# Mutating an antibody Fv against an integron-associated effector binding protein

The target was an integron-associated effector binding protein domain-containing protein from Bacteria candidate phyla.

Target sequence: MKNIISGLFVRTTNENNKASEDLGNLWGEFIQKDLKSEFGENIVSPLVYVVYTNYENDFKKGDYDVYLGFKVKEKTSDFPSIFVEEEKFQIFEFDYNSVEDIAEAWKKIWAMTDLPRKYSFDLEEYDFENKKFKIYISLK

Starting Fv, numbered sequentially along each chain: VH: EVKLLESGGGLVQPGGSQKLSCAASGFTFSDYVMSWVRQAPGKGLEWIGEILPDGSIKNYTPSLKDKFIISRDNAKNTLYLQMSKVRSEDTALYYCARLSFGENSYWGQGTTLTVSS VL: DIVMTQAAFSNPVTLGTSASISCRSSKSLADLGPYSGLYWYLQKPGQSPQLLIYQISNRASGVPDRFSSSGSGTDFTLRISRVEAEDVGVYYCAQRTPISVTFGGGTKLEIK

Here is the predicted structure of the unmutated complex.
């Protein structure tokens, strides 16, 4: 079973508000590119994924990688791709009624100081049609 | 300190062309989306468009898309606005801006383009 | 296209009293994706615009706490408690997506 996410890539940090700009730009690029057409039948589902990985440290300090795209059957050389290994995840489900719901979801997760985060892979999974999203947090 | 300085305004005849420039300093220019915003005399703000950090993608207000070309030279820390076939309604103060998704917003003082016959 | 609607003028206000400025969007924030939001700018006479509020209700750095913003969906309000002389100017709302910015027509705040 393969969990390959293909699409766009940026390396960023939460320090000095850099991530808000880099991720906003990444979503802008995603909207402008027609990745569904580019990937065609290679797409597994219409859900949109954000993958956070290769953390230098944690959510407060250091750089990390971000992939934004679709789950695909096979990676191609034309687009950044990441293989998301099977992990022990805690999954949080949320309704998407406003963009503020994303920020509130992360605020709740960051407040869970006893959550044993592994920082291997963390994911956002968007179902815009049904106005829902999930956050997957890798656990030790 | 972030600074943005527009230039290249002035008087242009209808149907003419003009290229505006914005010199940026005080930040790593190549890391940021840059925008042009204009304001006609006595009117409100109108976003013209933006250009992504590496220049690969440009977004425009749809009604202005074929009229303006935004470009950047990251080696010179300079943003450009190329206008063609200008008309009297293009008379405005033109701002260079670094618009943030977050708490920071930086604007130049603007350069005035006047289109008169 | 997104259309942002503001009244062109607020009623003139007495110094020290409160003012409210309304903004309505033709497209709900619920229908927009991540990194979309509503913003407020102030343009003082003879000056470039300055950011007051980002992402609906967050004050930009250095903005006094007498400025606040609330709203959801399509309807938003900027409130100014204890209006001061330096608050005179034109207030613009803007709806931003990752690929666009749309300003309202602006609301002029005047002191009696």
């Amino acid at each position: 079973m393969k969990n390959i996410i293909s699409g766009l890539f940026v390396r960023t940090t939460n320090e000095n508000n850099k991530a808000s700009e880099d991720l906003g730009n990444l979503w802008g690029e995603f909207i402008q590119k027609d990745l569904k057409s580019e990937f065609g039948e290679n797409i597994v589902s219409p859900l949109v994924y954000v993958v956070y990985t290769n953390y230098e440290n944690d959510f407060k300090k250091g750089d990390y990688d971000v992939y934004l795209g679709f789950k695909v059957k096979e990676k191609t050389s034309d687009f950044p791709s990441i293989f998301v290994e099977e992990e022990k995840f805690q999954i949080f489900e949320f309704d998407y009624n406003s963009v503020e719901d994303i920020a509130e979801a992360w605020k709740k997760i960051w407040a869970m100081t006893d959550l044993p985060r592994k920082y291997s892979f963390d994911l956002e999974e968007y179902d815009f049609e049904n106005k829902k999203f999930k956050i997957y947090i890798s656990l030790k | 300190e972030v600074k943005l300085l527009e230039s290249g305004g002035g008087l242009v005849q209808p149907g003419g062309s003009q290229k505006l420039s914005c010199a940026a300093s005080g930040f790593t220019f190549s890391d940021y989306v840059m925008s042009w915003v204009r304001q006609a005399p006595g009117k409100g703000l109108e976003w013209i468009g933006e250009i992504l950090p590496d220049g690969s993608i440009k977004n425009y207000t749809p009604s202005l898309k074929d009229k303006f070309i935004i470009s950047r030279d990251n080696a010179k820390n300079t943003l450009y606005l190329q206008m063609s076939k200008v008309r009297s309604e293009d008379t405005a103060l033109y701002y260079c801006a670094r618009l943030s998704f977050g708490e920071n917003s930086y604007w130049g003082q603007g350069t005035t383009l006047t289109v008169s016959s | 296209d997104i259309v942002m609607t503001q009244a062109a003028f607020s009623n003139p206000v007495t110094l020290g009293t409160s003012a409210s400025i309304s903004c309505r969007s033709s497209k709900s924030l619920a229908d927009l994706g991540p990194y979309s939001g509503l913003y407020w700018y102030l343009q003082k006479p003879g000056q470039s615009p300055q950011l007051l509020i980002y992402q609906i209700s967050n004050r930009a750095s250095g903005v006094p706490d007498r400025f606040s913003s609330s709203g959801s969906g399509t309807d938003f309000t900027l409130r100014i408690s204890r209006v001061e002389a330096e608050d005179v100017g034109v207030y613009y709302c803007a709806q931003r997506t990752p690929i666009s910015v749309t300003f309202g027509g602006g609301t002029k705040l005047e002191i009696k």

All structures and outcomes here were computed, and no affinity was measured.

## Heavy-chain L52I

L52I in CDR-H2 weakened the modelled interaction. Leu52 had grazed the target's Asn25 and Glu29, whereas isoleucine made no steady contact, and heavy-chain Ile57 also lost Glu29. Branching closer to the backbone probably shortened the side chain's useful reach. Leucine stayed.

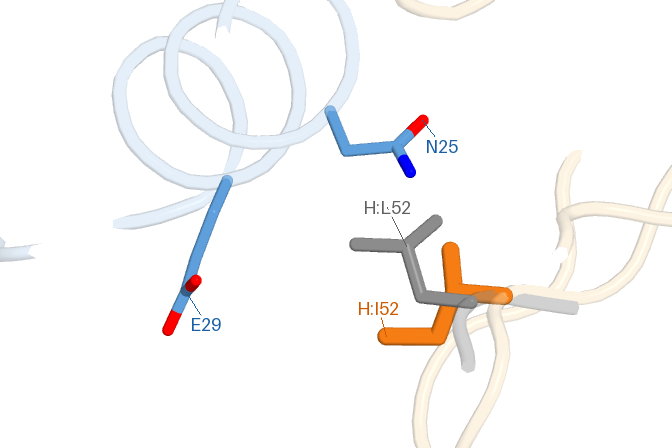
Heavy-chain L52I beside target Asn25 and Glu29, with the old side chain gray, the new one orange and target residues blue. In every panel, a dashed line is a polar contact in that particular model; the text counts only contacts that most of the models share.

## Light-chain Y35N

Predicted affinity was far lower with Y35N in CDR-L1. Tyr35 had lain across the target's helical Ser20, Leu23, Gly24 and Trp27, while asparagine reached only Gly24. In this loop, a small amide seemed a poor substitute for a broad ring, even though heavy-chain Glu103 gained packing on target Asn17. The mutation was dropped.

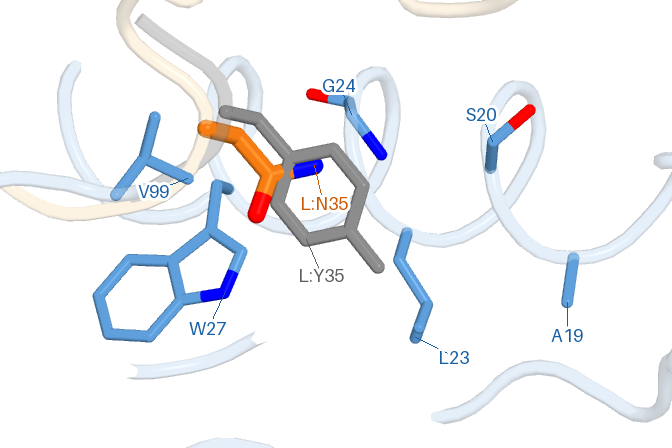
Light-chain Y35N with target Ser20, Leu23, Gly24 and Trp27.

## Light-chain S36A

The calculation strongly disfavored S36A, also in CDR-L1. Serine and alanine both merely brushed target Val99, alanine reaching Ser98 too. Some packing appeared elsewhere, but light-chain Leu32 lost its backbone hydrogen bond to target Tyr96. The serine hydroxyl may have supported the loop's shape, although the contacts hardly explained so large a penalty. Ser36 was retained.

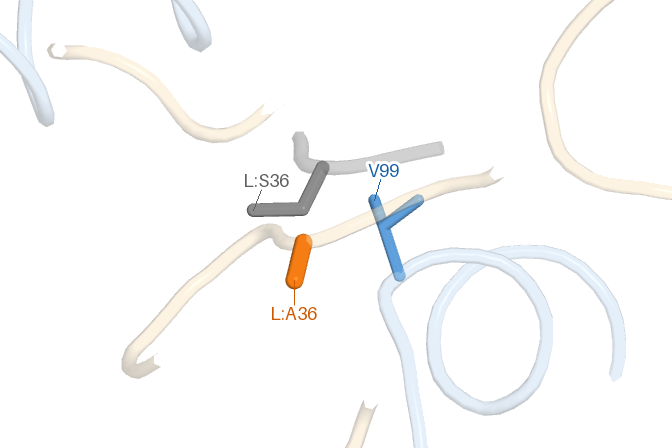
Light-chain S36A near target Val99.

## Heavy-chain V33N

With V33N in CDR-H1, the modelled interaction became stronger. Valine had packed against target Asn25; asparagine hydrogen-bonded to it, and heavy-chain Leu52 settled against the same residue. A better fit around Asn25 apparently outweighed the loss of heavy-chain hydrogen bonds from Ser100 and Glu103 to target Glu21 and Asn17. This design became the incumbent.

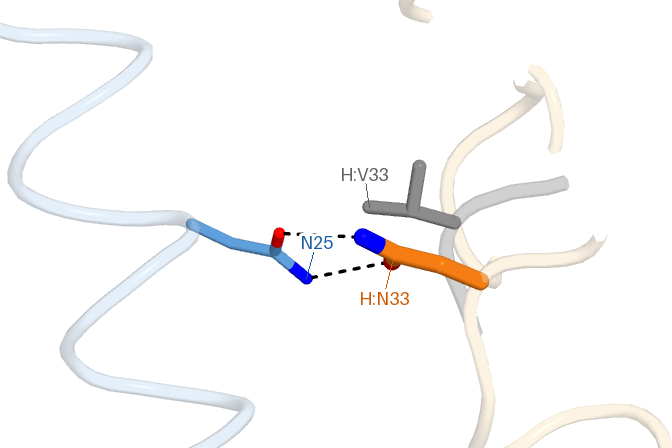
Heavy-chain V33N beside target Asn25.

## Light-chain A30N + S36F + P98L

Combining A30N and S36F in CDR-L1 with P98L in CDR-L3 sharply lowered predicted affinity. In the incumbent, Ala30 had made a backbone-to-backbone hydrogen bond with target Asn97, Ser36 had skirted Val99, and Pro98 had rested on Trp27, Gly28 and Ile31. The variant could not be placed reliably on the target. Crowding by the larger side chains was plausible, but no single mutation could be blamed, and none was kept.

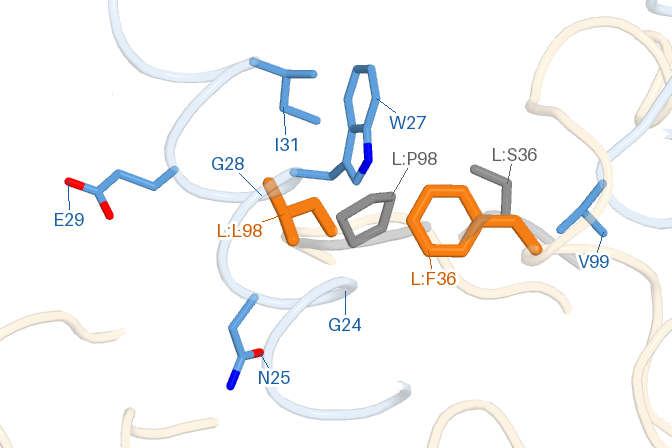
Light-chain P98L and S36F laid onto the earlier design's pose, near target Trp27, Gly28, Ile31 and Val99.

## Heavy-chain E103H + N104L + light-chain I56N

The calculation disfavored E103H + N104L in CDR-H3 together with I56N in CDR-L2. Neither heavy-chain position had held a steady contact, and afterwards only His103 approached the target, at Asn17. Light-chain position 56 traded packing on target Glu100 for a hydrogen bond to Ser98, while light-chain Ala30 lost its backbone bond to target Asn97. The new polar contact did not rescue the set, and the incumbent stood.

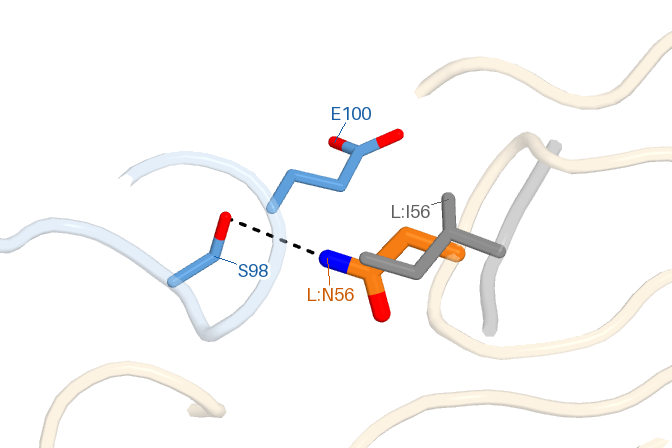
Light-chain I56N with target Ser98 and Glu100.

## Heavy-chain L99K

L99K in CDR-H3 gave a weaker modelled interaction. Lysine might have paired with target Glu21, but like leucine it stayed at the fringe of contact. Heavy-chain Leu52 lost target Asn25, although heavy-chain Ser100 and light-chain Leu32 recovered their hydrogen bonds. An unpaired charge at the loop's base may have been costly. Leu99 remained.

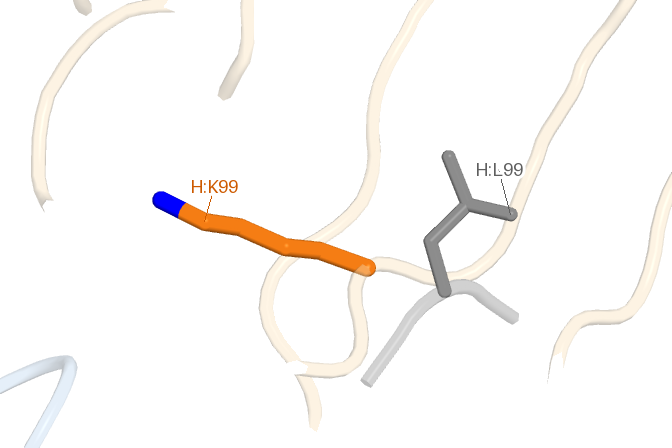
Heavy-chain L99K, with no target residue close enough to be drawn.

## Heavy-chain F101G + light-chain G33L + Y35G

Predicted affinity was about the same with F101G in CDR-H3 and G33L + Y35G in CDR-L1. The glycines gave up heavy-chain Phe101's hold on target Glu21 and Gly24, and all of light-chain Tyr35's packing. Light-chain position 33 exchanged a backbone bond to target Tyr96 for packing on Trp27, Ile31 and Phe128, and heavy-chain Asn33 picked up target Glu21.

These gains may have offset the missing rings, so Tyr35 was not indispensable in every setting. The set was not carried forward.

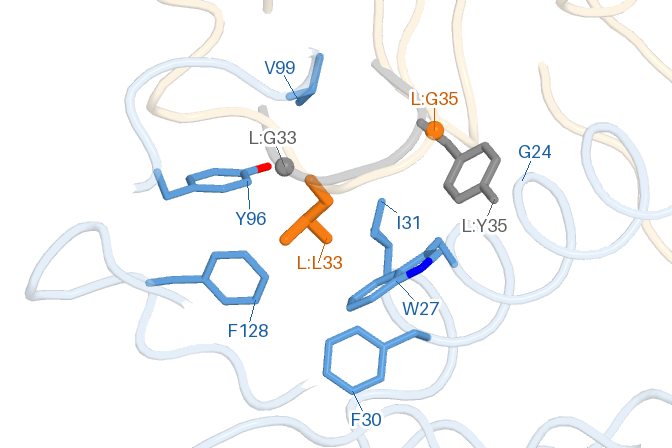
Light-chain G33L and Y35G near target Gly24, Trp27, Ile31, Tyr96 and Phe128.

## Light-chain G33A

G33A alone raised predicted affinity. Glycine's backbone bond to target Tyr96 disappeared, but light-chain Leu32 formed one instead, and the new methyl lightly touched target Ile31, Tyr96 and Val99. Heavy-chain Ile57 regained target Glu29, while light-chain Ala30 lost its backbone bond to target Asn97. Alanine may have steadied CDR-L1 while adding a little nonpolar surface. It joined heavy-chain Asn33 in the new incumbent.

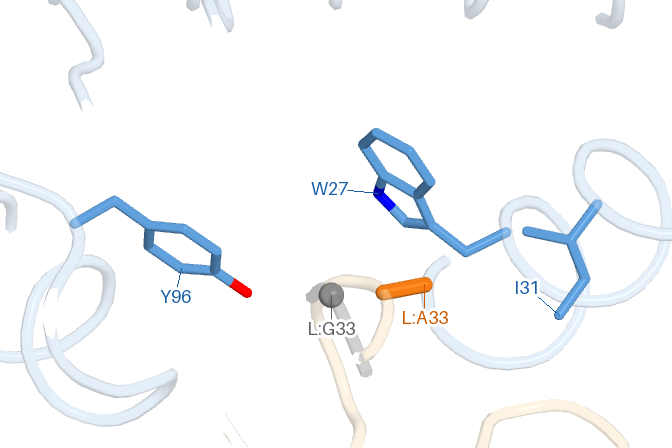
Light-chain G33A with target Trp27, Ile31 and Tyr96.

## Light-chain S36F

On its own, S36F made the modelled interaction much weaker. Where serine had just reached target Val99, phenylalanine packed on Trp27, Gly28 and Ile31. However, light-chain Pro98 lost target Trp27 and light-chain Ile99 lost target Gly28, so the ring seemed to compete with CDR-L3. Like alanine, it also lacked the hydroxyl that may have shaped CDR-L1. Serine stayed.

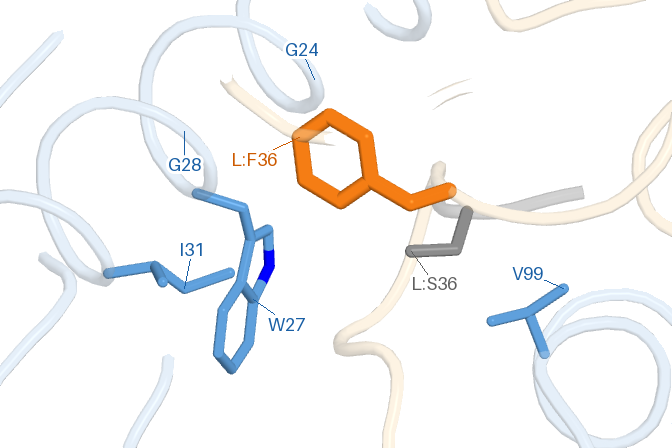
Light-chain S36F against target Trp27, Gly28, Ile31 and Val99.

## Light-chain A30S

The calculation was essentially indifferent to A30S in CDR-L1. Alanine had packed on target Asn97 and hydrogen-bonded to Lys131 through the backbone. Serine packed on both and still bonded to Lys131, so its hydroxyl probably added little to an existing polar contact. Alanine was kept.

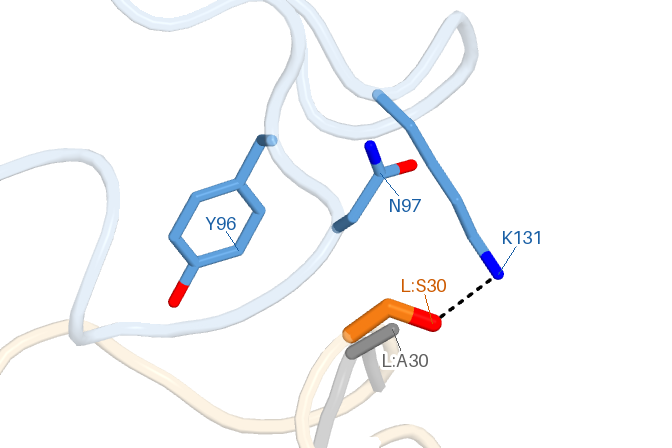
Light-chain A30S with target Tyr96, Asn97 and Lys131.

## Heavy-chain N33L

N33L left predicted affinity about level. Leucine replaced the hydrogen bond to target Asn25 with packing, and gains and losses elsewhere seemed to cancel. Asparagine and leucine both branch one carbon farther out than valine, which suggested that shape mattered more here than the hydrogen bond. The incumbent retained Asn33.

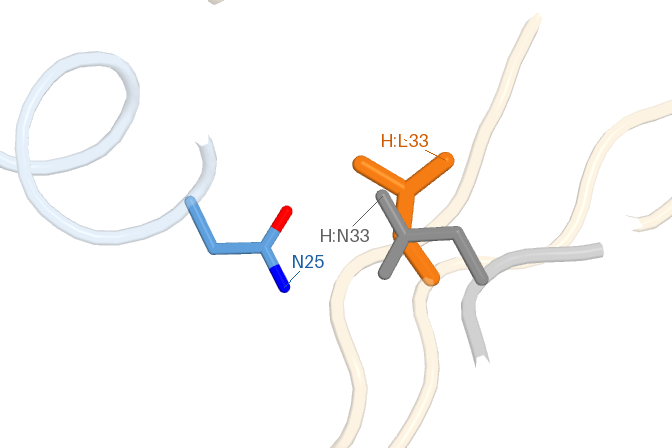
Heavy-chain N33L beside target Asn25.

## Heavy-chain I57S

The modelled interaction barely changed with I57S in CDR-H2. Isoleucine had packed on target Glu29, whereas serine had no lasting contact; light-chain Ala30 meanwhile gained packing on target Lys131. The Glu29 contact had come and gone in earlier designs and probably contributed little. Serine was not adopted.

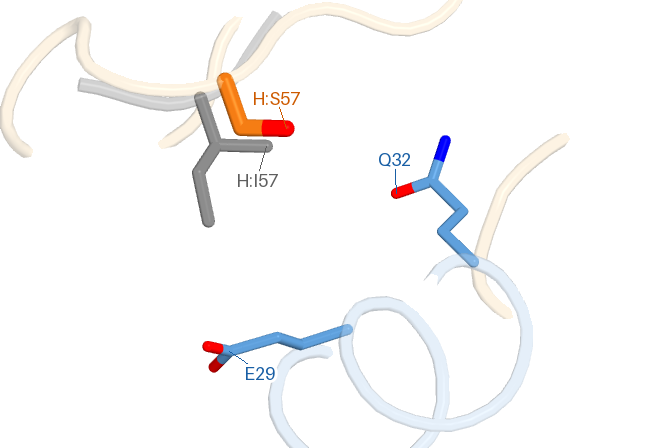
Heavy-chain I57S near target Glu29 and Gln32.

## Light-chain G37S

G37S in CDR-L1 was neither favored nor disfavored by the calculation. Both residues only skimmed target Val99. Light-chain Leu29 gained packing on target Ser98, and light-chain Ala30 recovered its backbone bond to target Asn97, without a clear benefit. There appeared to be room for a small side chain, but glycine remained.

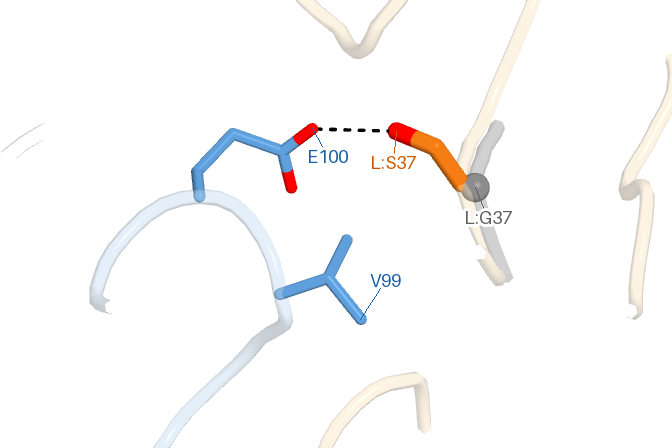
Light-chain G37S near target Val99 and Glu100.

## Heavy-chain L52Y + I57L + light-chain L29S

Predicted affinity was higher with L52Y + I57L in CDR-H2 and L29S in CDR-L1. Heavy-chain Tyr52 kept leucine's packing on target Asn25 and added hydrogen bonding to the backbone at Asn25 and Glu29. Heavy-chain Leu57 packed on Glu29 as isoleucine had. Light-chain Ser29 replaced a glancing contact with target Val99 by packing on Ser98 and a bond to the Asn97 backbone, while light-chain Ile99 lost target Gln32.

Hydroxyls reaching the target's backbone offered a plausible explanation, although no mutation was tested alone. All three entered the incumbent.

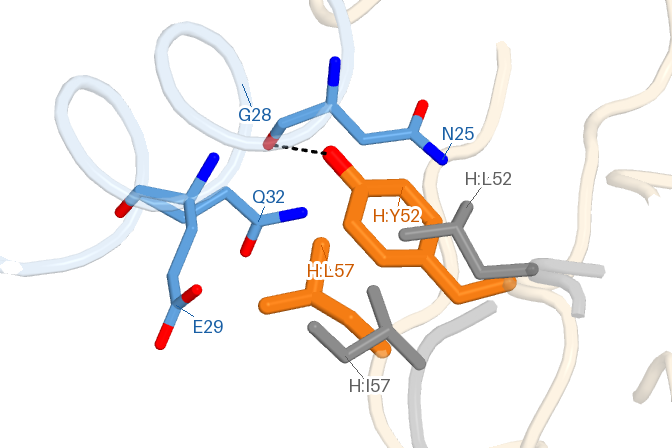
Heavy-chain L52Y and I57L with target Asn25, Gly28, Glu29 and Gln32.

## Light-chain D31E

D31E in CDR-L1 had no appreciable effect on predicted affinity. Asp31 had formed a salt bridge with target Lys131, whereas the longer glutamate found no steady partner. The bridge may have been worth little, as is common for charge pairs exposed to water. Aspartate stayed.

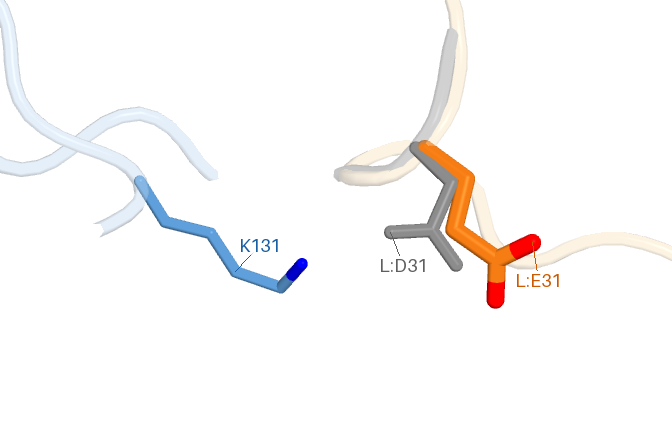
Light-chain D31E near target Lys131.

## The resulting Fv

The best design carried heavy-chain V33N + L52Y + I57L and light-chain L29S + G33A. Its interface was modelled with confidence, and its predicted affinity was far higher than that of the starting Fv.

Final sequences: VH: EVKLLESGGGLVQPGGSQKLSCAASGFTFSDYNMSWVRQAPGKGLEWIGEIYPDGSLKNYTPSLKDKFIISRDNAKNTLYLQMSKVRSEDTALYYCARLSFGENSYWGQGTTLTVSS VL: DIVMTQAAFSNPVTLGTSASISCRSSKSSADLAPYSGLYWYLQKPGQSPQLLIYQISNRASGVPDRFSSSGSGTDFTLRISRVEAEDVGVYYCAQRTPISVTFGGGTKLEIK

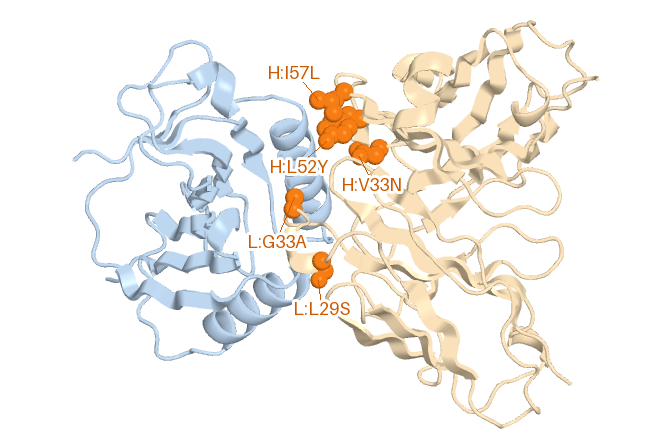
The final complex, with the target pale blue, the binder pale orange and side chains that differ from the start as orange spheres.

## What the predictions favored

The predictions favored nonpolar cover for the target surface around Trp27, supplied by light-chain Pro34, Tyr35, Pro98 and Ile99, with a small methyl at light-chain position 33. Beside it, the target's Tyr96–Ser98 loop took hydrogen bonds from the backbone of light-chain Ala30 and Leu32 and from light-chain Ser29.

On the heavy-chain side, Phe101 and Gly102 held target Glu21 through their backbone. Target Asn25 suited asparagine or leucine at heavy-chain position 33 and, within a favored combination, tyrosine at 52. Light-chain positions 30, 31 and 37 and heavy-chain position 57 tolerated the substitutions tried.

The calculation argued against replacing light-chain Ser36 with alanine or phenylalanine, shrinking light-chain Tyr35 without compensating packing, and placing isoleucine at heavy-chain 52 or lysine at heavy-chain 99. New contacts were no guarantee of higher predicted affinity, especially when they came at a neighboring loop's expense.